Scientist: The target is a DUF2947 domain-containing protein from Gammaproteobacteria, possibly just one domain of it. Its sequence is MKYIPLSEYKHAWVFRHAELTVPAEDLEQIKPLTPTAANDLWRNNISKQGKNPDDLADDDWPMLPLSWDAKGHWQERWESDDAQMPEEIVEELNFNIGWTPETTVYYCIDSDAVIETRWDIFCRHWKNFLFFDDNTILIGRKRKQAVQFHQDGTFDIGVKGTVPSASE

The starting binder is a nanobody, numbered sequentially rather than by an antibody scheme: QVQLAETGGGLVQPGGARTLSCAASESINNFLLLGWYRQAPGKPRELVAEITSNGRTLYGDSLKGRFTISRDNAANTVNLQMNNLAPEDTALYYCNAMRLDGVDPIYYWGQGTQVTVSS

Here is the predicted structure of the unmutated complex.
Amino acid sequence: MKYIPLSEYKHAWVFRHAELTVPAEDLEQIKPLTPTAANDLWRNNISKQGKNPDDLADDDWPMLPLSWDAKGHWQERWESDDAQMPEEIVEELNFNIGWTPETTVYYCIDSDAVIETRWDIFCRHWKNFLFFDDNTILIGRKRKQAVQFHQDGTFDIGVKGTVPSASE
Amino acid sequence: QVQLAETGGGLVQPGGARTLSCAASESINNFLLLGWYRQAPGKPRELVAEITSNGRTLYGDSLKGRFTISRDNAANTVNLQMNNLAPEDTALYYCNAMRLDGVDPIYYWGQGTQVTVSS
Repeated sequence: MKYIPLSEYKHAWVFRHAELTVPAEDLEQIKPLTPTAANDLWRNNISKQGKNPDDLADDDWPMLPLSWDAKGHWQERWESDDAQMPEEIVEELNFNIGWTPETTVYYCIDSDAVIETRWDIFCRHWKNFLFFDDNTILIGRKRKQAVQFHQDGTFDIGVKGTVPSASE
Repeated sequence: QVQLAETGGGLVQPGGARTLSCAASESINNFLLLGWYRQAPGKPRELVAEITSNGRTLYGDSLKGRFTISRDNAANTVNLQMNNLAPEDTALYYCNAMRLDGVDPIYYWGQGTQVTVSS
């Protein structure tokens, strides 16, 4: 897997927010993929047809209702400073997903923008990540579960499907 | 050079309301973040509210519901509606904007406007 240094990444500003500080140890675990590596990951796990969540084909698994088992709300919690509400979203995600803190996850913004991190790092800094509210898809390395964070302020939790083969 | 100018400060009675306005010298659509911060004497500066280019809002501790941030694209302003003001809200209120220069965030600040809630 090839990475861009976070300090050189166009989306890194979200992790430098003055009120949503990220410790240096956690920043080391936030690893944007190169565009080529991001594209390969996207094509193998999300879609060979669509380039972003808004142009997925009807047979791509994120478009299939059967892929999704549970629904939640992220926007009210993101906009709130209530300490109880931030823990509630992490608890809800963990209850439905069951990943370990060390699980490698991919935050898939589009086919050219994927951020690799650990599950515990995402959970600690979920508000920084969700500055990207373009229907972003979260998947785990060698894991079946997926999350999609929708622009309408909801999220879906479910199971990643098989990527359809494209005509070659 | 980006300039931000705050208006609407002054003296207000407890329980009162006030709207702060921030005018920018260029289009507010040029910024990824627009917001309001405040600083009371002897305290660190703290977030009051901010709004993203996509219209999502983030509020400081226990301010959501009392304070509302909004954009007015026609007036080219970012506004802060403050309700049910208390002496604890007494502070210098700063307008803030952020955009990128390449990958680097560049922050712009106004001079601030004083809001004083009488005890």

Where does it sit?

Colleague: On a mix of helices and loops, including the target's aromatic Trp13, Trp78, Phe131 and Phe132 and its acidic Glu79, Asp133 and Asp134. All structures and outcomes here are computed predictions, with no binding measured in an assay.

Scientist: Take L33I, L58F and L100W together. Leu33 in CDR1 rests on the target's Trp13 and Phe131, Leu58 in CDR2 on Leu20 and Trp78, and Leu100 in CDR3 on Trp13. What happens?

Colleague: The variant ranks far worse than the start, and no reliable binding arrangement emerges. Branching or extra bulk may spoil the hydrophobic fit, but no single mutation can be blamed.

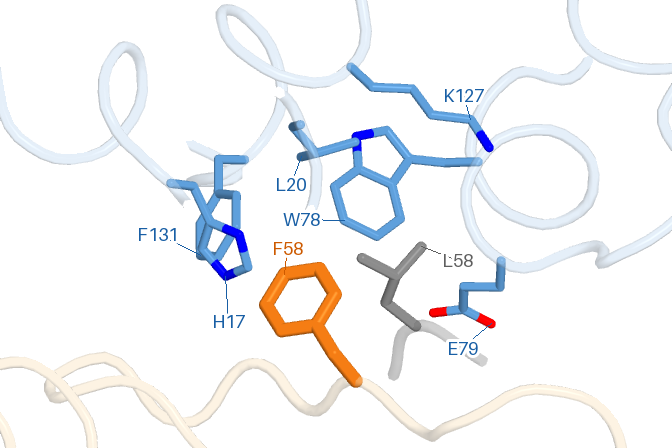
L58F near the target's Leu20, Trp78 and Phe131, with the old side chain gray, the new one orange and target residues blue. The close-ups each come from a single predicted structure, whose polar contacts are dashed; the text follows the consensus of the predictions, so the two can differ.

Scientist: And V103P? This CDR3 valine lies along the target's Glu8, Tyr9 and Lys10.

Colleague: It ranks about level with the start, which remains the current lead. Proline keeps only Glu8, while the binder's Tyr107 gains a hydrogen bond to the target's Trp13. The changes may offset each other.

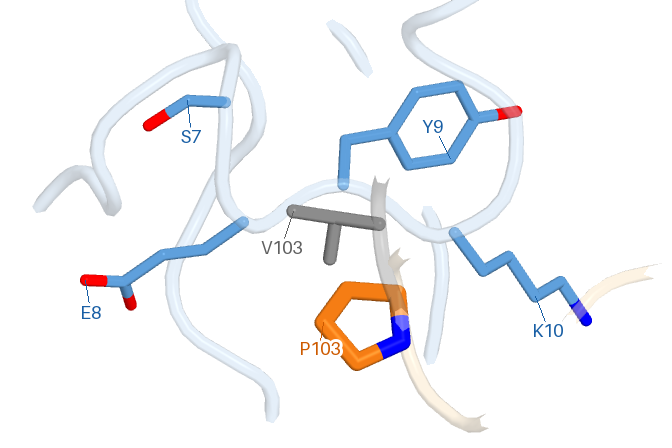
V103P beside the target's Ser7, Glu8, Tyr9 and Lys10.

Scientist: What about T52I in CDR2, where threonine touches the target's Phe131?

Colleague: Predicted binding is essentially unchanged, so threonine stays. Isoleucine reaches the target's Trp78 as well, but the binder's Thr57 and Lys64 lose their contacts with Glu79, perhaps cancelling the benefit.

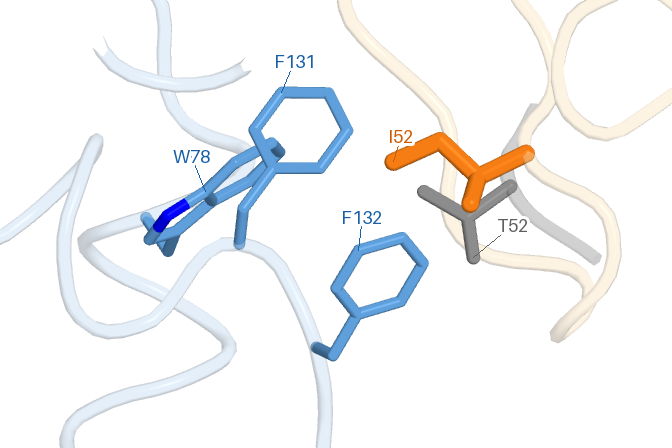
T52I among the target's Trp78, Phe131 and Phe132.

Scientist: Asn54 in CDR2 only grazes the target's Asp133 and Asp134. How does N54R do?

Colleague: It is predicted to bind better and becomes the current lead. Arginine lies against the target's Phe132. The binder's Arg56 gives up its hydrogen bond to Gln75, but gains a salt bridge to Asp134, contact with Phe131 and a hydrogen bond to Leu130's backbone. A long, positive side chain probably suits this meeting of aromatic and acidic residues.

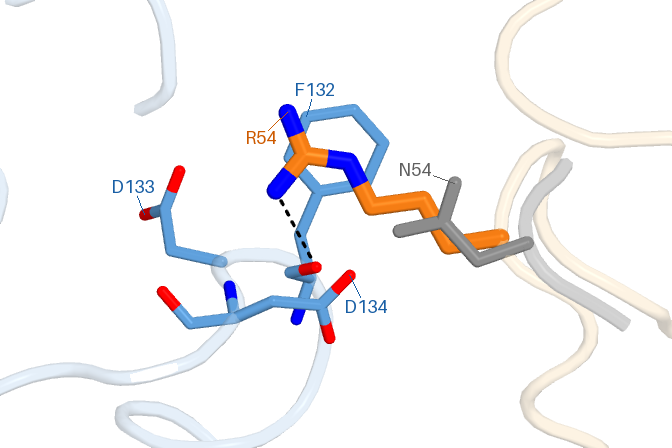
N54R beside the target's Phe132, Asp133 and Asp134.

Scientist: And D104E, at a CDR3 position with no steady target contact?

Colleague: It scores about the same as the current lead and is not kept. Glutamate preserves the charge and finds no lasting partner either.

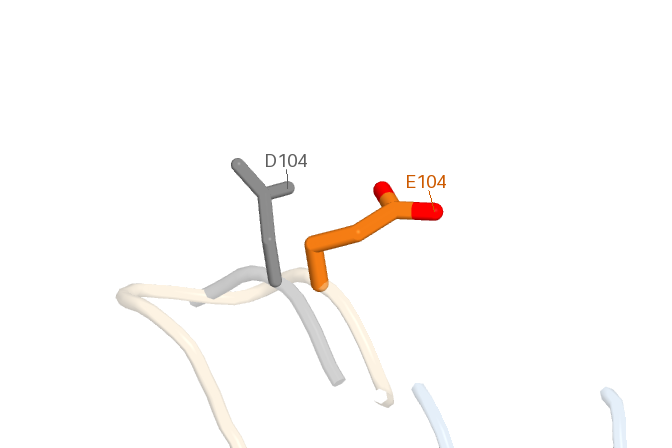
D104E, with no target residue close enough to be drawn.

Scientist: Suppose we pair L33V with R54K. Leu33 touches the target's Trp13 and Phe131, and Arg54 its Phe132.

Colleague: That variant is expected to be a weaker binder and is set aside. Valine keeps Trp13 but loses Phe131. Lysine trades Phe132 for a salt bridge with Asp134, while the binder's Arg56 shifts to Asp133. Reduced aromatic contact may be the cost, though the mutations are not separated.

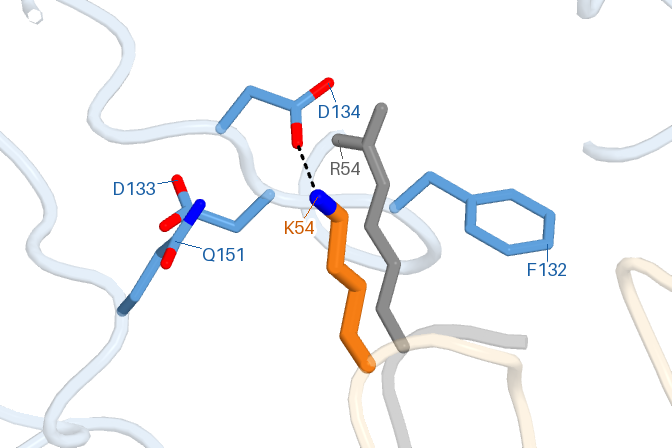
R54K near the target's Phe132, Asp133, Asp134 and Gln151.

Scientist: What does L32E do? That CDR1 leucine sits against the target's Trp13 and Phe132.

Colleague: It scores below the current lead. Glutamate retains only Trp13, and the binder's Arg54 also leaves Phe132, while Arg56 loses its bridge to Asp134. In this setting, the new charge seems to unsettle the contacts around Phe132.

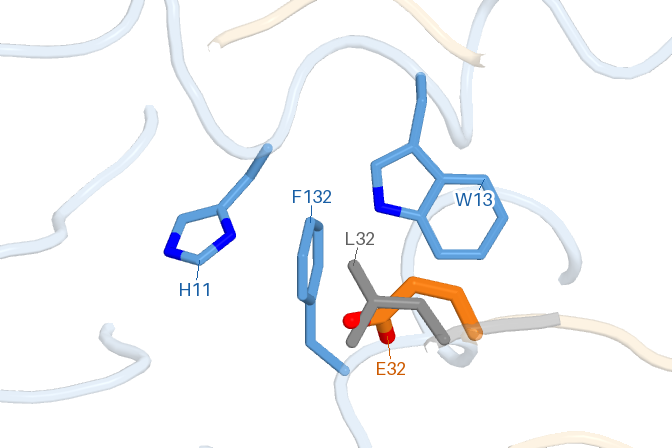
L32E beside the target's His11, Trp13 and Phe132.

Scientist: Now combine L32E, S53E and V103P. Leu32 touches the target's Trp13 and Phe132, Ser53 in CDR2 just brushes Phe132, and Val103 now meets only Glu8.

Colleague: This ranks better, and all three mutations enter the current lead. Pro103 lies along the target's Ser7, Glu8 and Tyr9, with a backbone hydrogen bond to Arg16. The binder's Glu32 and Thr52 touch Phe132, while Glu53 has no steady partner. L32E alone ranked worse and V103P alone was neutral in the starting design, so the gain may come from the combination or from S53E in a way the contacts don't reveal.

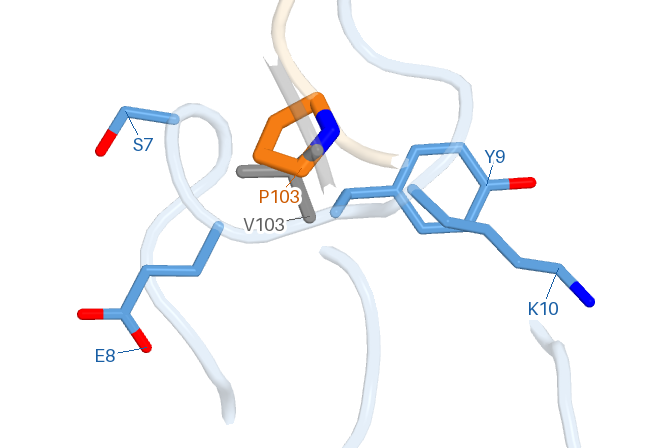
V103P against the target's Ser7, Glu8, Tyr9 and Lys10.

Scientist: How about G55K with T57Y in CDR2? Gly55 skims the target's Gln75 and Glu79, and Thr57's backbone hydrogen-bonds to Glu79.

Colleague: The pair is predicted to bind far worse. Tyrosine keeps the backbone bond and leans on Glu79, which lysine hardly reaches. Meanwhile the binder's Glu32 and Thr52 lose the target's Phe132, and Leu33 loses Phe131. Added bulk, or losing glycine's flexibility, may shift the binder off these rings.

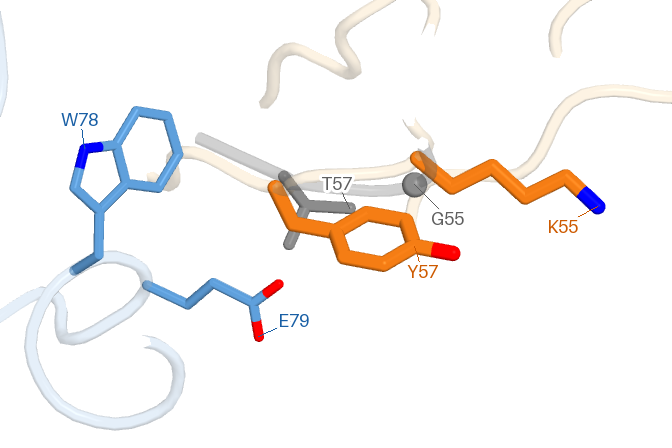
G55K and T57Y near the target's Trp78 and Glu79.

Scientist: Consider R54K with Y107W. Arg54 now forms a salt bridge with the target's Asp134, and Tyr107 in CDR3 hydrogen-bonds to Trp13.

Colleague: The variant scores above the current lead and replaces it. Lysine preserves the bridge, tryptophan settles against the target's Trp13, and the binder's Leu33 gains Phe132. The larger ring may offer a better hydrophobic surface, but neither mutation is tested alone. Evidently lysine at 54 can be accommodated, despite its earlier showing alongside L33V.

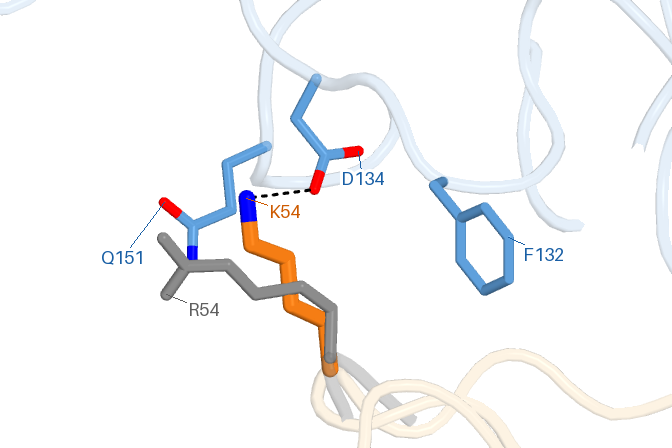
R54K beside the target's Phe132, Asp134 and Gln151.

Scientist: What of E50T and P105M? Glu50 in CDR2 hydrogen-bonds to the target's His17, and Pro105 in CDR3 rests on Trp13.

Colleague: Together they rank far worse, with no dependable placement on the target. Threonine may be too short to reach His17, and methionine lacks proline's rigidity. Either could matter.

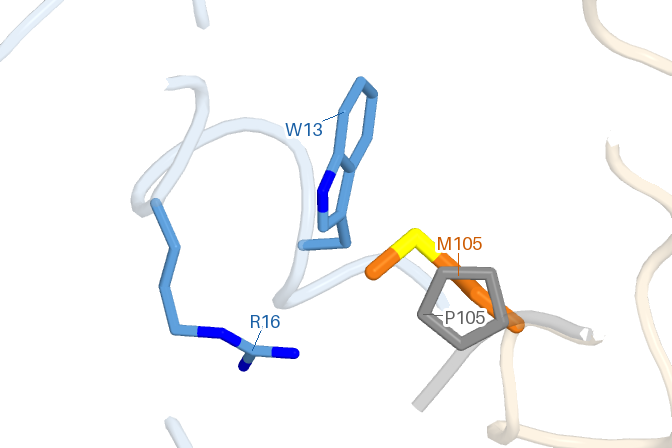
P105M near the target's Trp13 and Arg16, with the variant laid onto the current lead's pose.

Scientist: And P103Q alone? Pro103 touches the target's Ser7, Glu8 and Tyr9, and its backbone bonds to Arg16.

Colleague: A far weaker binder is expected. Glutamine contacts Glu8 and Lys10 and hydrogen-bonds to Glu8's backbone, but loses Ser7, Tyr9 and Arg16. Farther away, the binder's Leu33 and Leu100 leave Phe132, and Arg56 loses its Asp134 bridge. In this design, proline probably holds CDR3 in a shape that supports the wider interface.

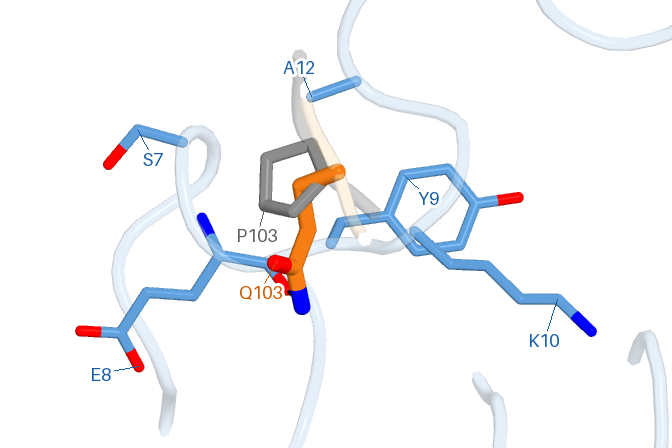
P103Q near the target's Ser7, Glu8, Tyr9 and Lys10.

Scientist: Take E32V, T57R and P105M. Glu32 touches the target's Phe132, Thr57's backbone bonds to Glu79, and Pro105 meets Trp13.

Colleague: This variant scores below the current lead. Valine contacts Trp13 instead, arginine keeps the backbone bond and lies against Glu79, and methionine touches Trp13 and Arg16. However, the binder's Leu33 loses both target phenylalanines and Thr52 loses Phe132. That resembles the T57Y variant, suggesting that bulk at 57 is unhelpful, though neither case isolates it.

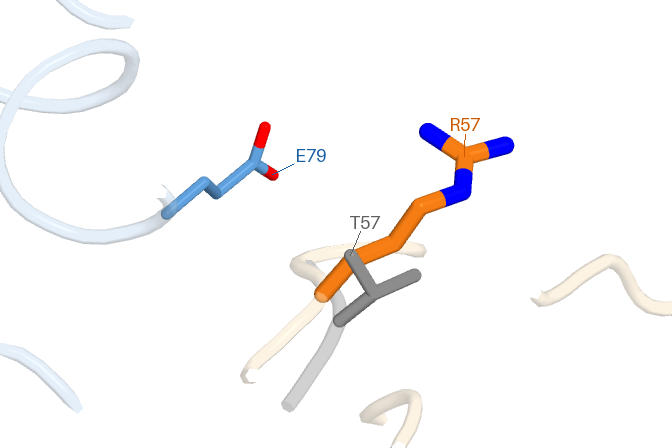
T57R beside the target's Glu79.

Scientist: What about L100I and G102E in CDR3? Leu100 now contacts the target's His11 and Phe132, and Gly102 only just reaches Lys10.

Colleague: They are predicted to bind far worse. Isoleucine keeps both contacts, and glutamate forms no steady pairing with Lys10. The binder's Pro103 loses Ser7 and Tyr9, and Leu33 loses Phe132. Replacing glycine or branching near the backbone may distort the loop.

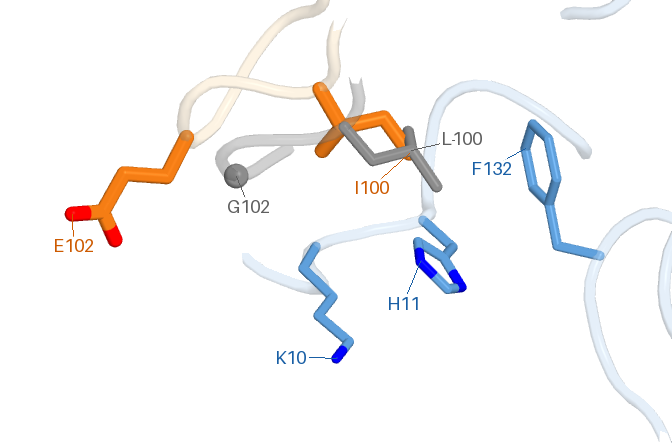
L100I and G102E near the target's Lys10, His11 and Phe132.

Scientist: How does L58M fare, given that Leu58 rests on the target's Trp78?

Colleague: It ranks about the same, so leucine stays. Methionine keeps Trp78 and adds the target's Leu20, suggesting room for a flexible hydrophobic side chain, without a clear benefit.

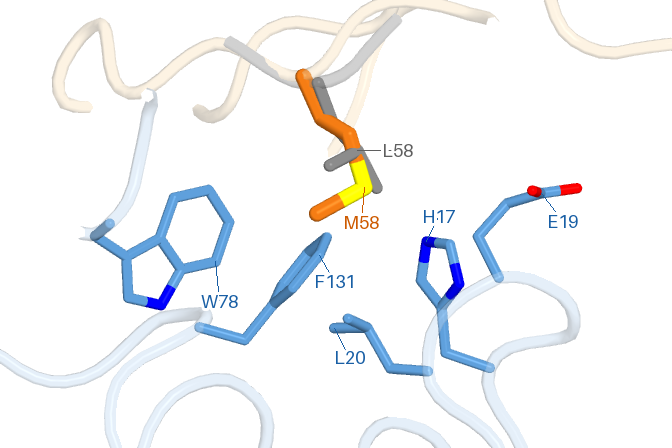
L58M near the target's His17, Leu20, Trp78 and Phe131.

Scientist: And L33D, P103M and P105A? Leu33 touches the target's Trp13, Phe131 and Phe132, Pro103 its Ser7 to Tyr9 stretch and Arg16, and Pro105 its Trp13.

Colleague: The variant ranks far worse, and its position on the target is uncertain. Putting a charge among aromatic rings and removing both prolines are plausible causes that cannot be separated here.

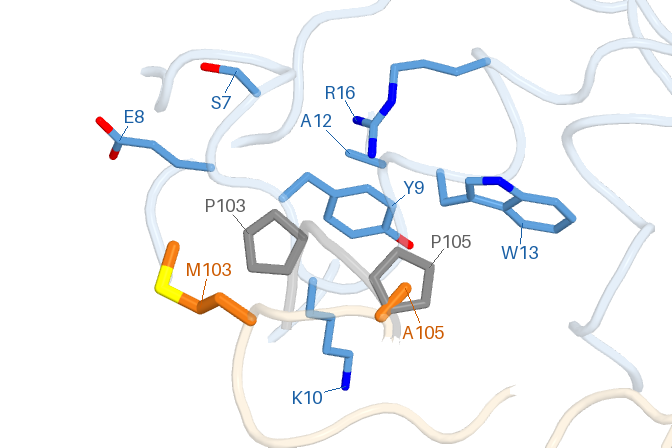
L33D's companion mutations P103M and P105A near the target's Glu8, Tyr9, Trp13 and Arg16, with the variant laid onto the current lead's pose.

Scientist: Which design comes out best overall?

Colleague: The one carrying L32E, S53E, N54K, V103P and Y107W. It ranks far better than the start, and its interface is predicted with confidence. Its sequence is QVQLAETGGGLVQPGGARTLSCAASESINNFELLGWYRQAPGKPRELVAEITEKGRTLYGDSLKGRFTISRDNAANTVNLQMNNLAPEDTALYYCNAMRLDGPDPIWYWGQGTQVTVSS

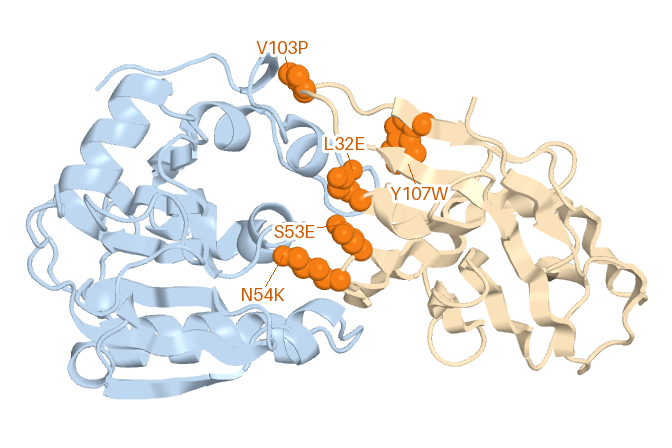
The whole final complex, with the target pale blue, the binder pale orange and side chains that differ from the start as orange spheres.

Scientist: So what does this target want from a binder?

Colleague: The predictions favor hydrophobic cover for its Trp13, Phe131 and Phe132. The binder's Leu33 spans these rings, supported by Thr52, Met98, Leu100, Pro105 and Trp107, while leucine or methionine at 58 covers the target's Trp78. They favor positive side chains at binder positions 54 and 56 facing the target's Asp134, and retain hydrogen bonds from Glu50 to the target's His17 and from Thr57's backbone to its Glu79. Once the other mutations are in place, they strongly prefer proline to glutamine at 103, and Asp104 pairs with the target's Arg16.

They argue against glutamate at 32 as a lone mutation. More tentatively, since these were only tried in combinations, avoid replacing Leu33, Glu50, Leu100 or Pro105, enlarging Thr57, or giving up the glycines at 55 and 102. A new local contact seldom pays in these predictions if the binder loses its hold on the target's phenylalanines.